Researcher: The target is an HK97 family phage prohead protease from Rhodanobacteraceae: MQNLSLKLAADPSAAGTFTGLASTPDLDRSRDVIPPSAWAATLDAWAARGGRIPLLYLHDQREPVGAITSARATAHGLEVEGAIAVNTPTGAIVYELAKLGSLSLSIGFVVPEGGAVRDPRTGVRTIHVVDLYEISLVPVADNPAAVVQSVKQFRECASIREFEAAAREALGLSARQAKTLAAVGWPALRRDGAEPRREDAPPSAAPTGPSNVEIRRALGLS

The starting minibinder is: STAGMSLDELFDELRRLVDRLVALIRAGDPDEDAIHETFRQIRQVFKDAPKQNARNNGNELVFR

Predicted starting complex, target first:
């Protein structure tokens, strides 16, 4: 995940407004490229709808924290202006985190069927069409404070569902990706004595975790 | 790079990275740099996985 910073307005009367790049056309670590031309159709669809692209926290549809007020494609990528709803409980918290430089922009989108082409010589996938669903604020991956908070969250997990939530927040994963991580990680975390008290537990034949075949089945893959 | 890895090889790498993450999380004084790097590596596995799941991932929501 590329950490795309945002620039908050300095003027207190415009508190919570920001500018930034939500995407760049640079080759990412997955060898994907999203050129500026990929945005026109989705931005036109948003404009035709008459609504604003939602600003979410952690890609969670139940955590709206503001809205995008302007979005346009340039040679630099997807340039946005937005507003954090600083007068709401979650928006106020997110605004304070953003002021500390702890958050970055992240896009949530779908590639429609036929919307990408891979160059077999280089392995580079060019995404020509994007269906943009939302833009989120997510933790900056390089921020040491975000890592410490993530460690606490993982340590406190009492269920696979809590592990999935921790994974989504710490790693910016989709719900499906978080389920995949949890299929491997929750058994490992539980097996190594996540609970402080285990003196009455029978000696476990510690499972090695699910096999690749089991993971593929759980995810509906072959 | 992970460009040539099969899906099974990516899952093996994921399992290895998750075992490492759990060990790092459990350490009494967590090594923040190692945890950060492990998070980066896990994210990279998932960025690579959609490319190798094309027959199963036609309209999957992606976060970047």
């Amino acid at each position: 995940m590329q950490n795309l910073s945002l620039k908050l307005a300095a003027d207190p009367s415009a508190a919570g407004t920001f500018t930034g790049l939500a995407s760049t056309p640079d080759l990412d670590r997955s060898r994907d490229v999203i050129p500026p031309s990929a945005w026109a159709a989705t931005l036109d669809a948003w404009a035709a709808r008459g609504g604003r692209i939602p600003l979410l926290y952690l890609h969670d549809q139940r955590e709206p924290v503001g809205a995008i007020t302007s979005a346009r494609a340039t040679a630099h990528g997807l340039e946005v202006e937005g507003a954090i709803a600083v007068n709401t409980p979650t928006g106020a918290i997110v605004y304070e985190l953003a002021k500390l430089g702890s958050l970055s922009l992240s896009i949530g989108f779908v590639v429609p069927e036929g919307g990408a082409v891979r160059d077999p010589r280089t392995g580079v996938r060019t995404i020509h069409v994007v269906d943009l669903y939302e833009i989120s604020l997510v933790p900056v991956a390089d921020n040491p404070a975000a890592v410490v908070q993530s460690v606490k969250q993982f340590r406190e997990c009492a269920s696979i569902r809590e592990f999935e939530a921790a994974a989504r927040e710490a790693l910016g994963l989709s719900a499906r990706q978080a389920k995949t991580l949890a299929a491997v990680g929750w058994p490992a975390l539980r097996r190594d004595g996540a609970e402080p008290r285990r003196e009455d537990a029978p000696p476990s034949a510690a499972p090695t975790g699910p096999s690749n075949v089991e993971i593929r089945r759980a995810l509906g893959l072959s | 790079s992970t460009a040539g890895m099969s899906l099974d090889e990516l899952f093996d790498e994921l399992r290895r990275l998750v075992d490492r993450l759990v060990a790092l999380i459990r350490a009494g004084d967590p090594d923040e740099d190692a945890i950060h790097e492990t998070f980066r590596q896990i994210r990279q596995v998932f960025k690579d996985a959609p490319k190798q799941n094309a027959r199963n991932n036609g309209n999957e929501l992606v976060f970047r």

Modeller: All structures and binding outcomes here are computational predictions, not measurements.

Researcher: What does I25→V do? The binder's I25 rests against target F154, and its backbone hydrogen-bonds to target R155.

Modeller: Computed binding is essentially unchanged, so I25 stays. Valine keeps both interactions and also touches R155, suggesting that a slightly smaller branched side chain fits.

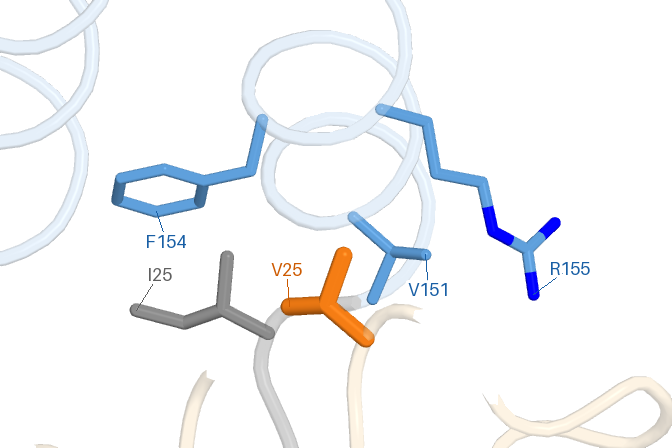
I25→V near target V151, F154 and R155, with the old side chain gray, the new one orange and target residues blue. Here and below, any dashes link polar atoms that lie close in one sampled model; the text goes by what most predictions agree on, which may be fewer bonds.

Researcher: And K47→N, in the binder's second helix? That lysine has no lasting target contact.

Modeller: Predicted affinity rises, and this becomes the parent sequence. Asparagine makes no lasting contact either. Binder N53 gains a hydrogen bond to the backbone of target S222, but the contacts offer no direct explanation.

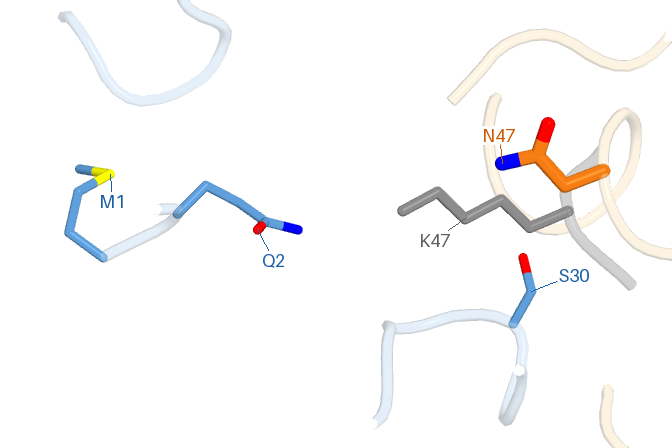
K47→N with target M1, Q2 and S30.

Researcher: In the first helix, F11 lies against target N212, I215, R216 and L219. What about F11→E?

Modeller: Computed binding goes down sharply. Glutamate forms a salt bridge with R216 but loses N212 and L219. The charge pair probably cannot repay removing a large nonpolar ring from this partly hydrophobic surface.

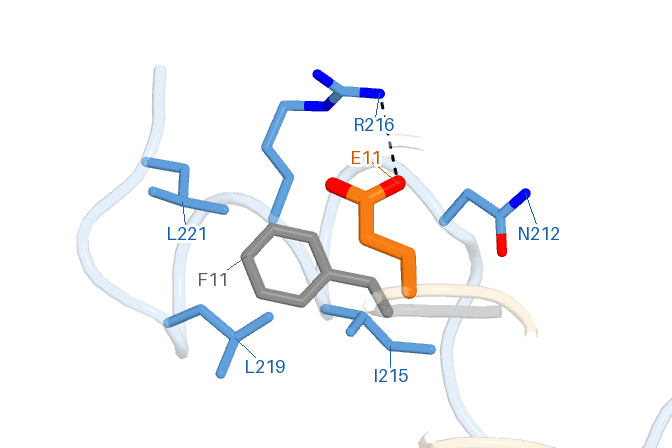
F11→E near target I215, R216 and L219, with the old binder laid onto the new pose.

Researcher: Suppose F11→M comes with V62→A and F63→W. In the binder's terminal strand, V62 pairs with target F109, while F63 touches target H59, G108 and S174.

Modeller: That variant is expected to reduce affinity. Methionine and alanine keep their predecessors' partners, whereas tryptophan retains only H59. It may be too bulky, though any of the substitutions could contribute.

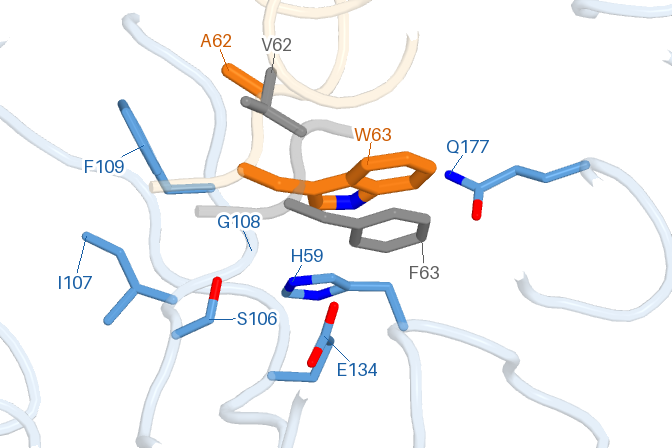
F63→W and V62→A near target H59, G108 and F109.

Researcher: Binder R15 hydrogen-bonds to target N212 and the backbone of P210. How does R15→N fare?

Modeller: Predicted affinity falls. Asparagine loses both bonds and only grazes target V184. It is polar too, but probably too short to reach arginine's partners.

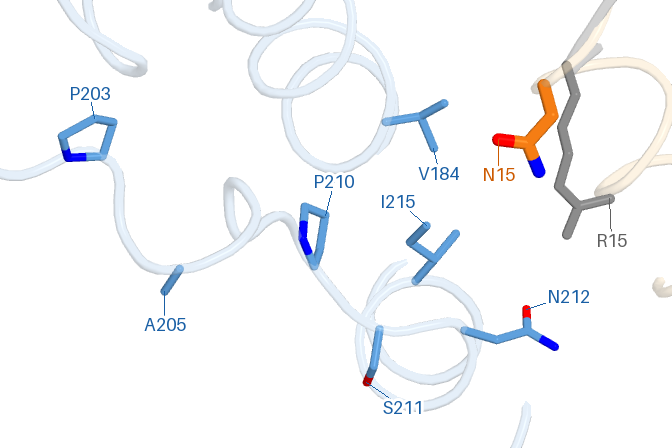
R15→N near target V184, P210 and N212.

Researcher: What about F39→K with F46→L? In the second helix, F39 contacts target S150, F154, A170 and L171, and F46 contacts target L173, Q177, T180, L181 and L219.

Modeller: The pair is expected to hurt badly, and no reliable bound arrangement emerges. Putting charge into one largely nonpolar patch while shrinking the ring in another could explain it, but their effects cannot be separated.

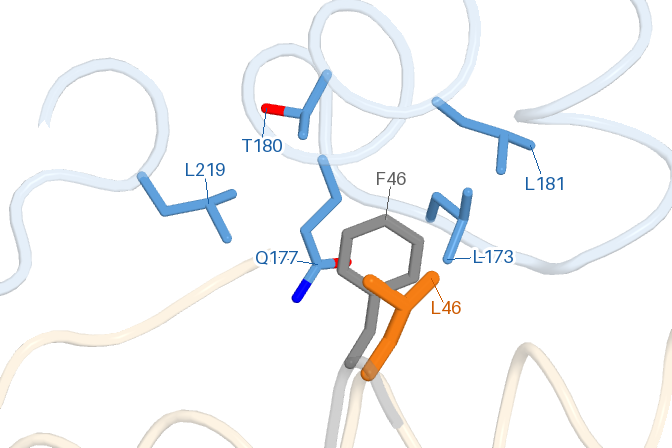
F46→L near target L173, Q177 and L181, with the variant laid onto the earlier design's pose.

Researcher: Take N47→K, N59→L and F63→I together. Binder N47 has no stable partner, N59 touches target V110, and F63 meets target H59, G108 and S174.

Modeller: Predicted affinity holds about level, so the parent sequence stays. Lysine finds no partner, leucine brushes target V110 and Y133, and isoleucine keeps only H59. Binder E60 gains backbone pairing with target V111, and binder R43 a salt bridge to target D142, so gains may offset losses.

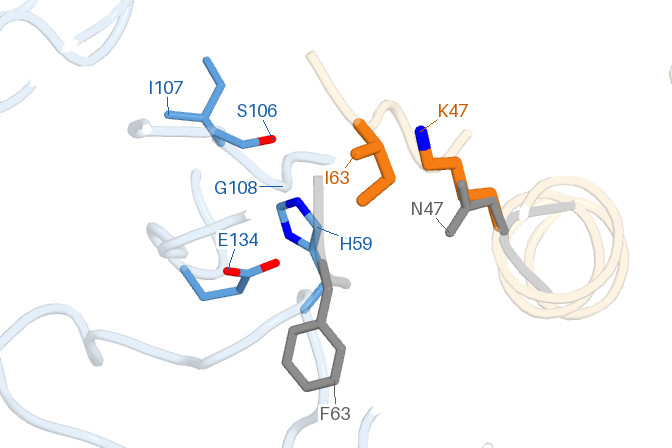
F63→I and N47→K with target H59, G108 and E134, and the old binder laid onto the new pose.

Researcher: And I25→A with R26→K? I25 sits against target F154, while R26 lies along target L189 and hydrogen-bonds to its backbone.

Modeller: Computed binding drops steeply. Alanine touches target V151 and R155 but loses F154, and lysine trades L189 for a salt bridge with target D192. Either loss might loosen this end of the first helix.

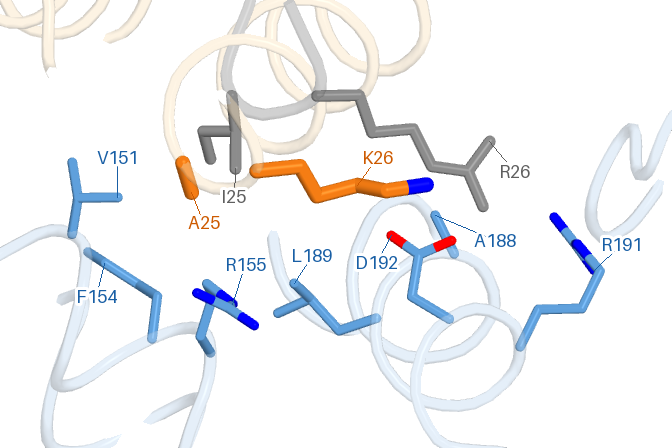
R26→K and I25→A near target F154, R155, L189 and D192.

Researcher: What if I25→V, at that F154 contact, accompanies N53→S? Binder N53 touches target L221 and hydrogen-bonds to the backbone of S222.

Modeller: This is expected to reduce affinity. Valine keeps F154, but serine has no persistent contact. Since I25→V alone was neutral in the starting design, losing the hold on the target's tail is the likelier cause.

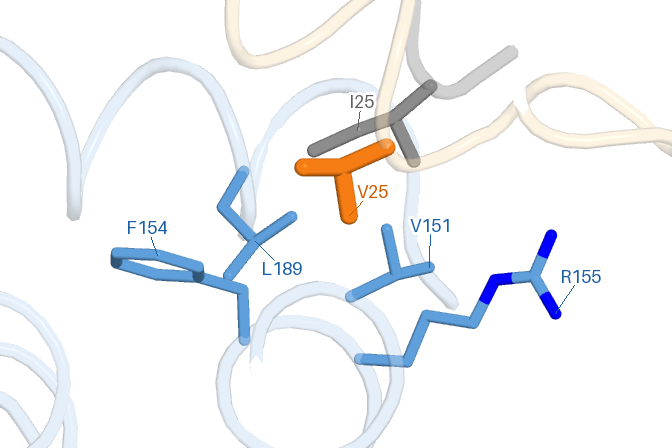
I25→V near target V151, F154 and R155.

Researcher: How about D19→R and P50→L? Binder D19 only skims target A188, and P50 skims target L221.

Modeller: Computed binding goes up, and both enter the parent sequence. Arginine just reaches target T208, and leucine remains marginal at L221, which explains little. Replacing proline might steady the second helix, but neither substitution is tested alone.

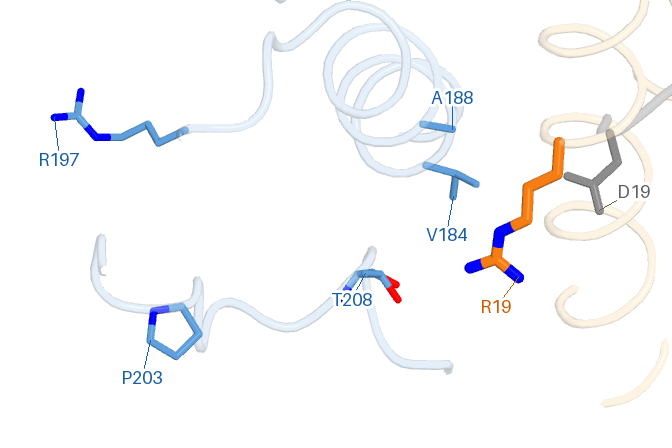
D19→R near target V184, A188 and T208.

Researcher: What does F63→I do by itself? The ring currently contacts target H59 and G108.

Modeller: It is expected to hurt. Isoleucine loses G108, and neighbouring binder R64 loses its side-chain contact with target I107. A flat ring may seat this strand better; the earlier neutral combination had other substitutions and a different parent sequence that could have masked the cost.

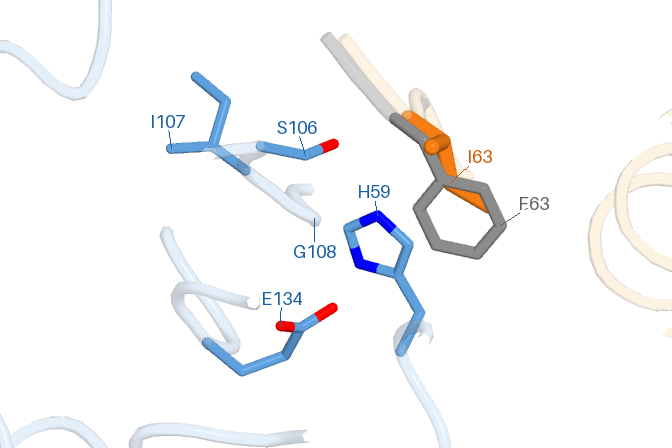
F63→I near target H59, I107 and G108.

Researcher: Consider R15→F with R43→Y. R15 touches target V184 and bonds to P210 and N212; R43 forms a salt bridge with target D142 and bonds to the backbone of L171.

Modeller: Predicted affinity falls heavily, with no trustworthy placement of the binder. Aromatic rings cannot reproduce arginine's charge and hydrogen bonding, a plausible cause at either site.

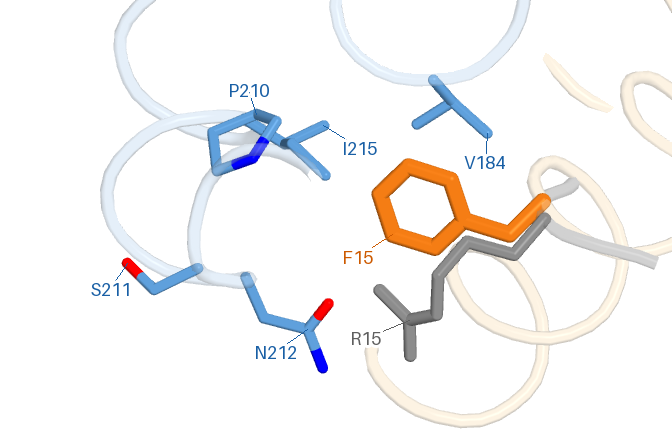
R15→F near target V184, P210 and N212.

Researcher: And F46→I, N57→G and F63→W? F46 meets target L173, Q177, T180 and L219, N57 hydrogen-bonds to target S222, and F63 touches target H59 and G108.

Modeller: Together they are expected to reduce affinity greatly. Isoleucine loses T180 and L219, glycine loses S222, and tryptophan again loses G108. Thinner packing and a more flexible helix end may both contribute.

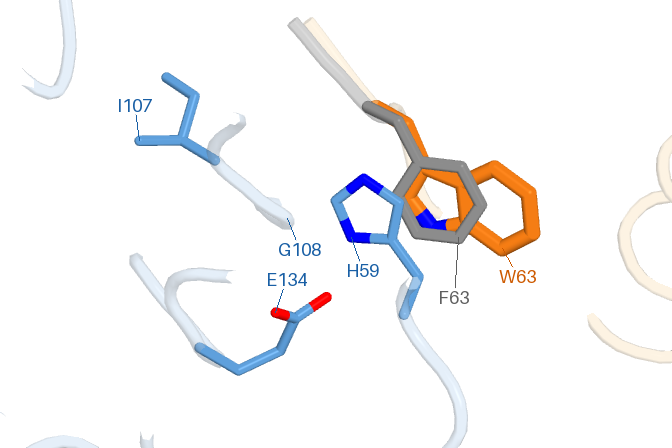
F63→W near target H59, G108 and E134.

Researcher: What about E32→R, A49→Q and N53→D, all in the second helix? E32 lies against target V147 and V148, A49 grazes target L221, and N53 contacts L221 and the backbone of S222.

Modeller: This variant is expected to enhance affinity and becomes the parent sequence. Arginine keeps both valines, glutamine brushes L219 and L221, and aspartate keeps asparagine's contacts while adding a hydrogen bond to S222. Binder L50 also reaches target H59 and D60. A firmer grip on the target's tail is plausible, though the credit cannot be assigned.

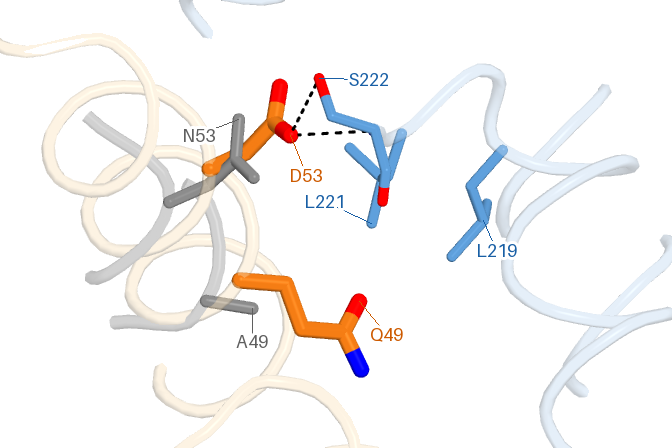
N53→D and A49→Q near target L219, L221 and S222.

Researcher: Binder R43 forms a salt bridge with target D142. What happens with R43→E?

Modeller: Computed binding goes down a long way. Glutamate touches target L171 but puts a negative charge beside D142, probably turning attraction into repulsion.

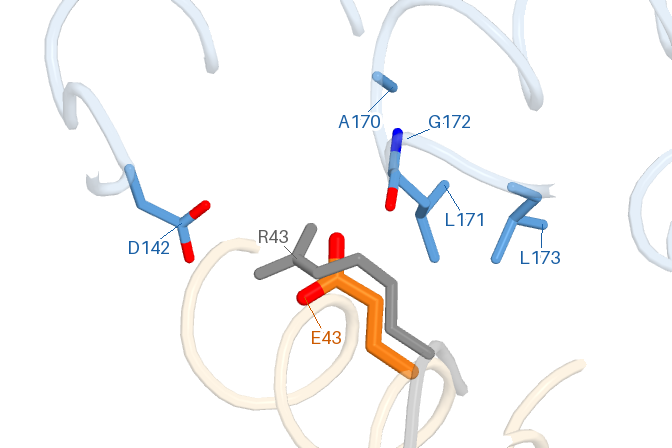
R43→E near target D142, A170 and L171.

Researcher: Which design comes out best overall?

Modeller: The one carrying D19→R, E32→R, K47→N, A49→Q, P50→L and N53→D, with predicted affinity far above the start and a confidently modelled interface: STAGMSLDELFDELRRLVRRLVALIRAGDPDRDAIHETFRQIRQVFNDQLKQDARNNGNELVFR

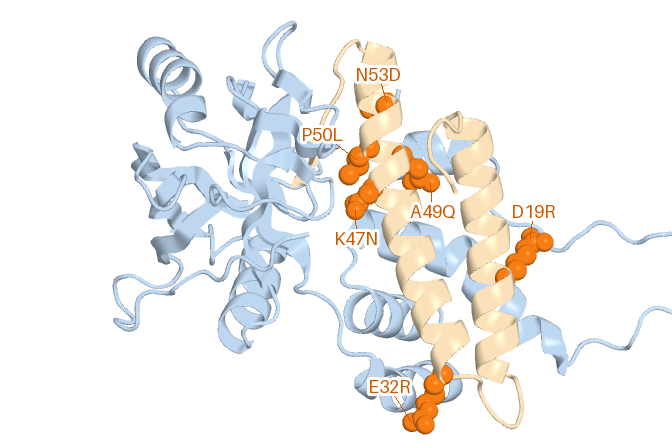
The final complex, with the target pale blue, the binder pale orange and side chains that differ from the start as orange spheres.

Researcher: So what does this target want from a binder?

Modeller: The predictions favor large nonpolar side chains against its helices: binder F11 at target I215 and R216, and, judging from combined substitutions, F39 at target F154 and L171 and F46 at target L173 and L219. Isoleucine or valine suits binder position 25, against target F154.

Around these, they favor arginine at binder position 15 to reach target P210 and N212, at 43 to pair with target D142, and probably at 26 along target L189. Hydrogen-bonding groups at binder positions 53 and 57 appear to suit target S222. The binder's terminal strand pairs with target I107 and F109 through R64 and V62, with phenylalanine preferred between them.

They disfavor negative charge at binder positions 11 and 43, a short side chain at 15, and shrinking the main aromatic residues. A new salt bridge does not appear to compensate for lost hydrophobic packing.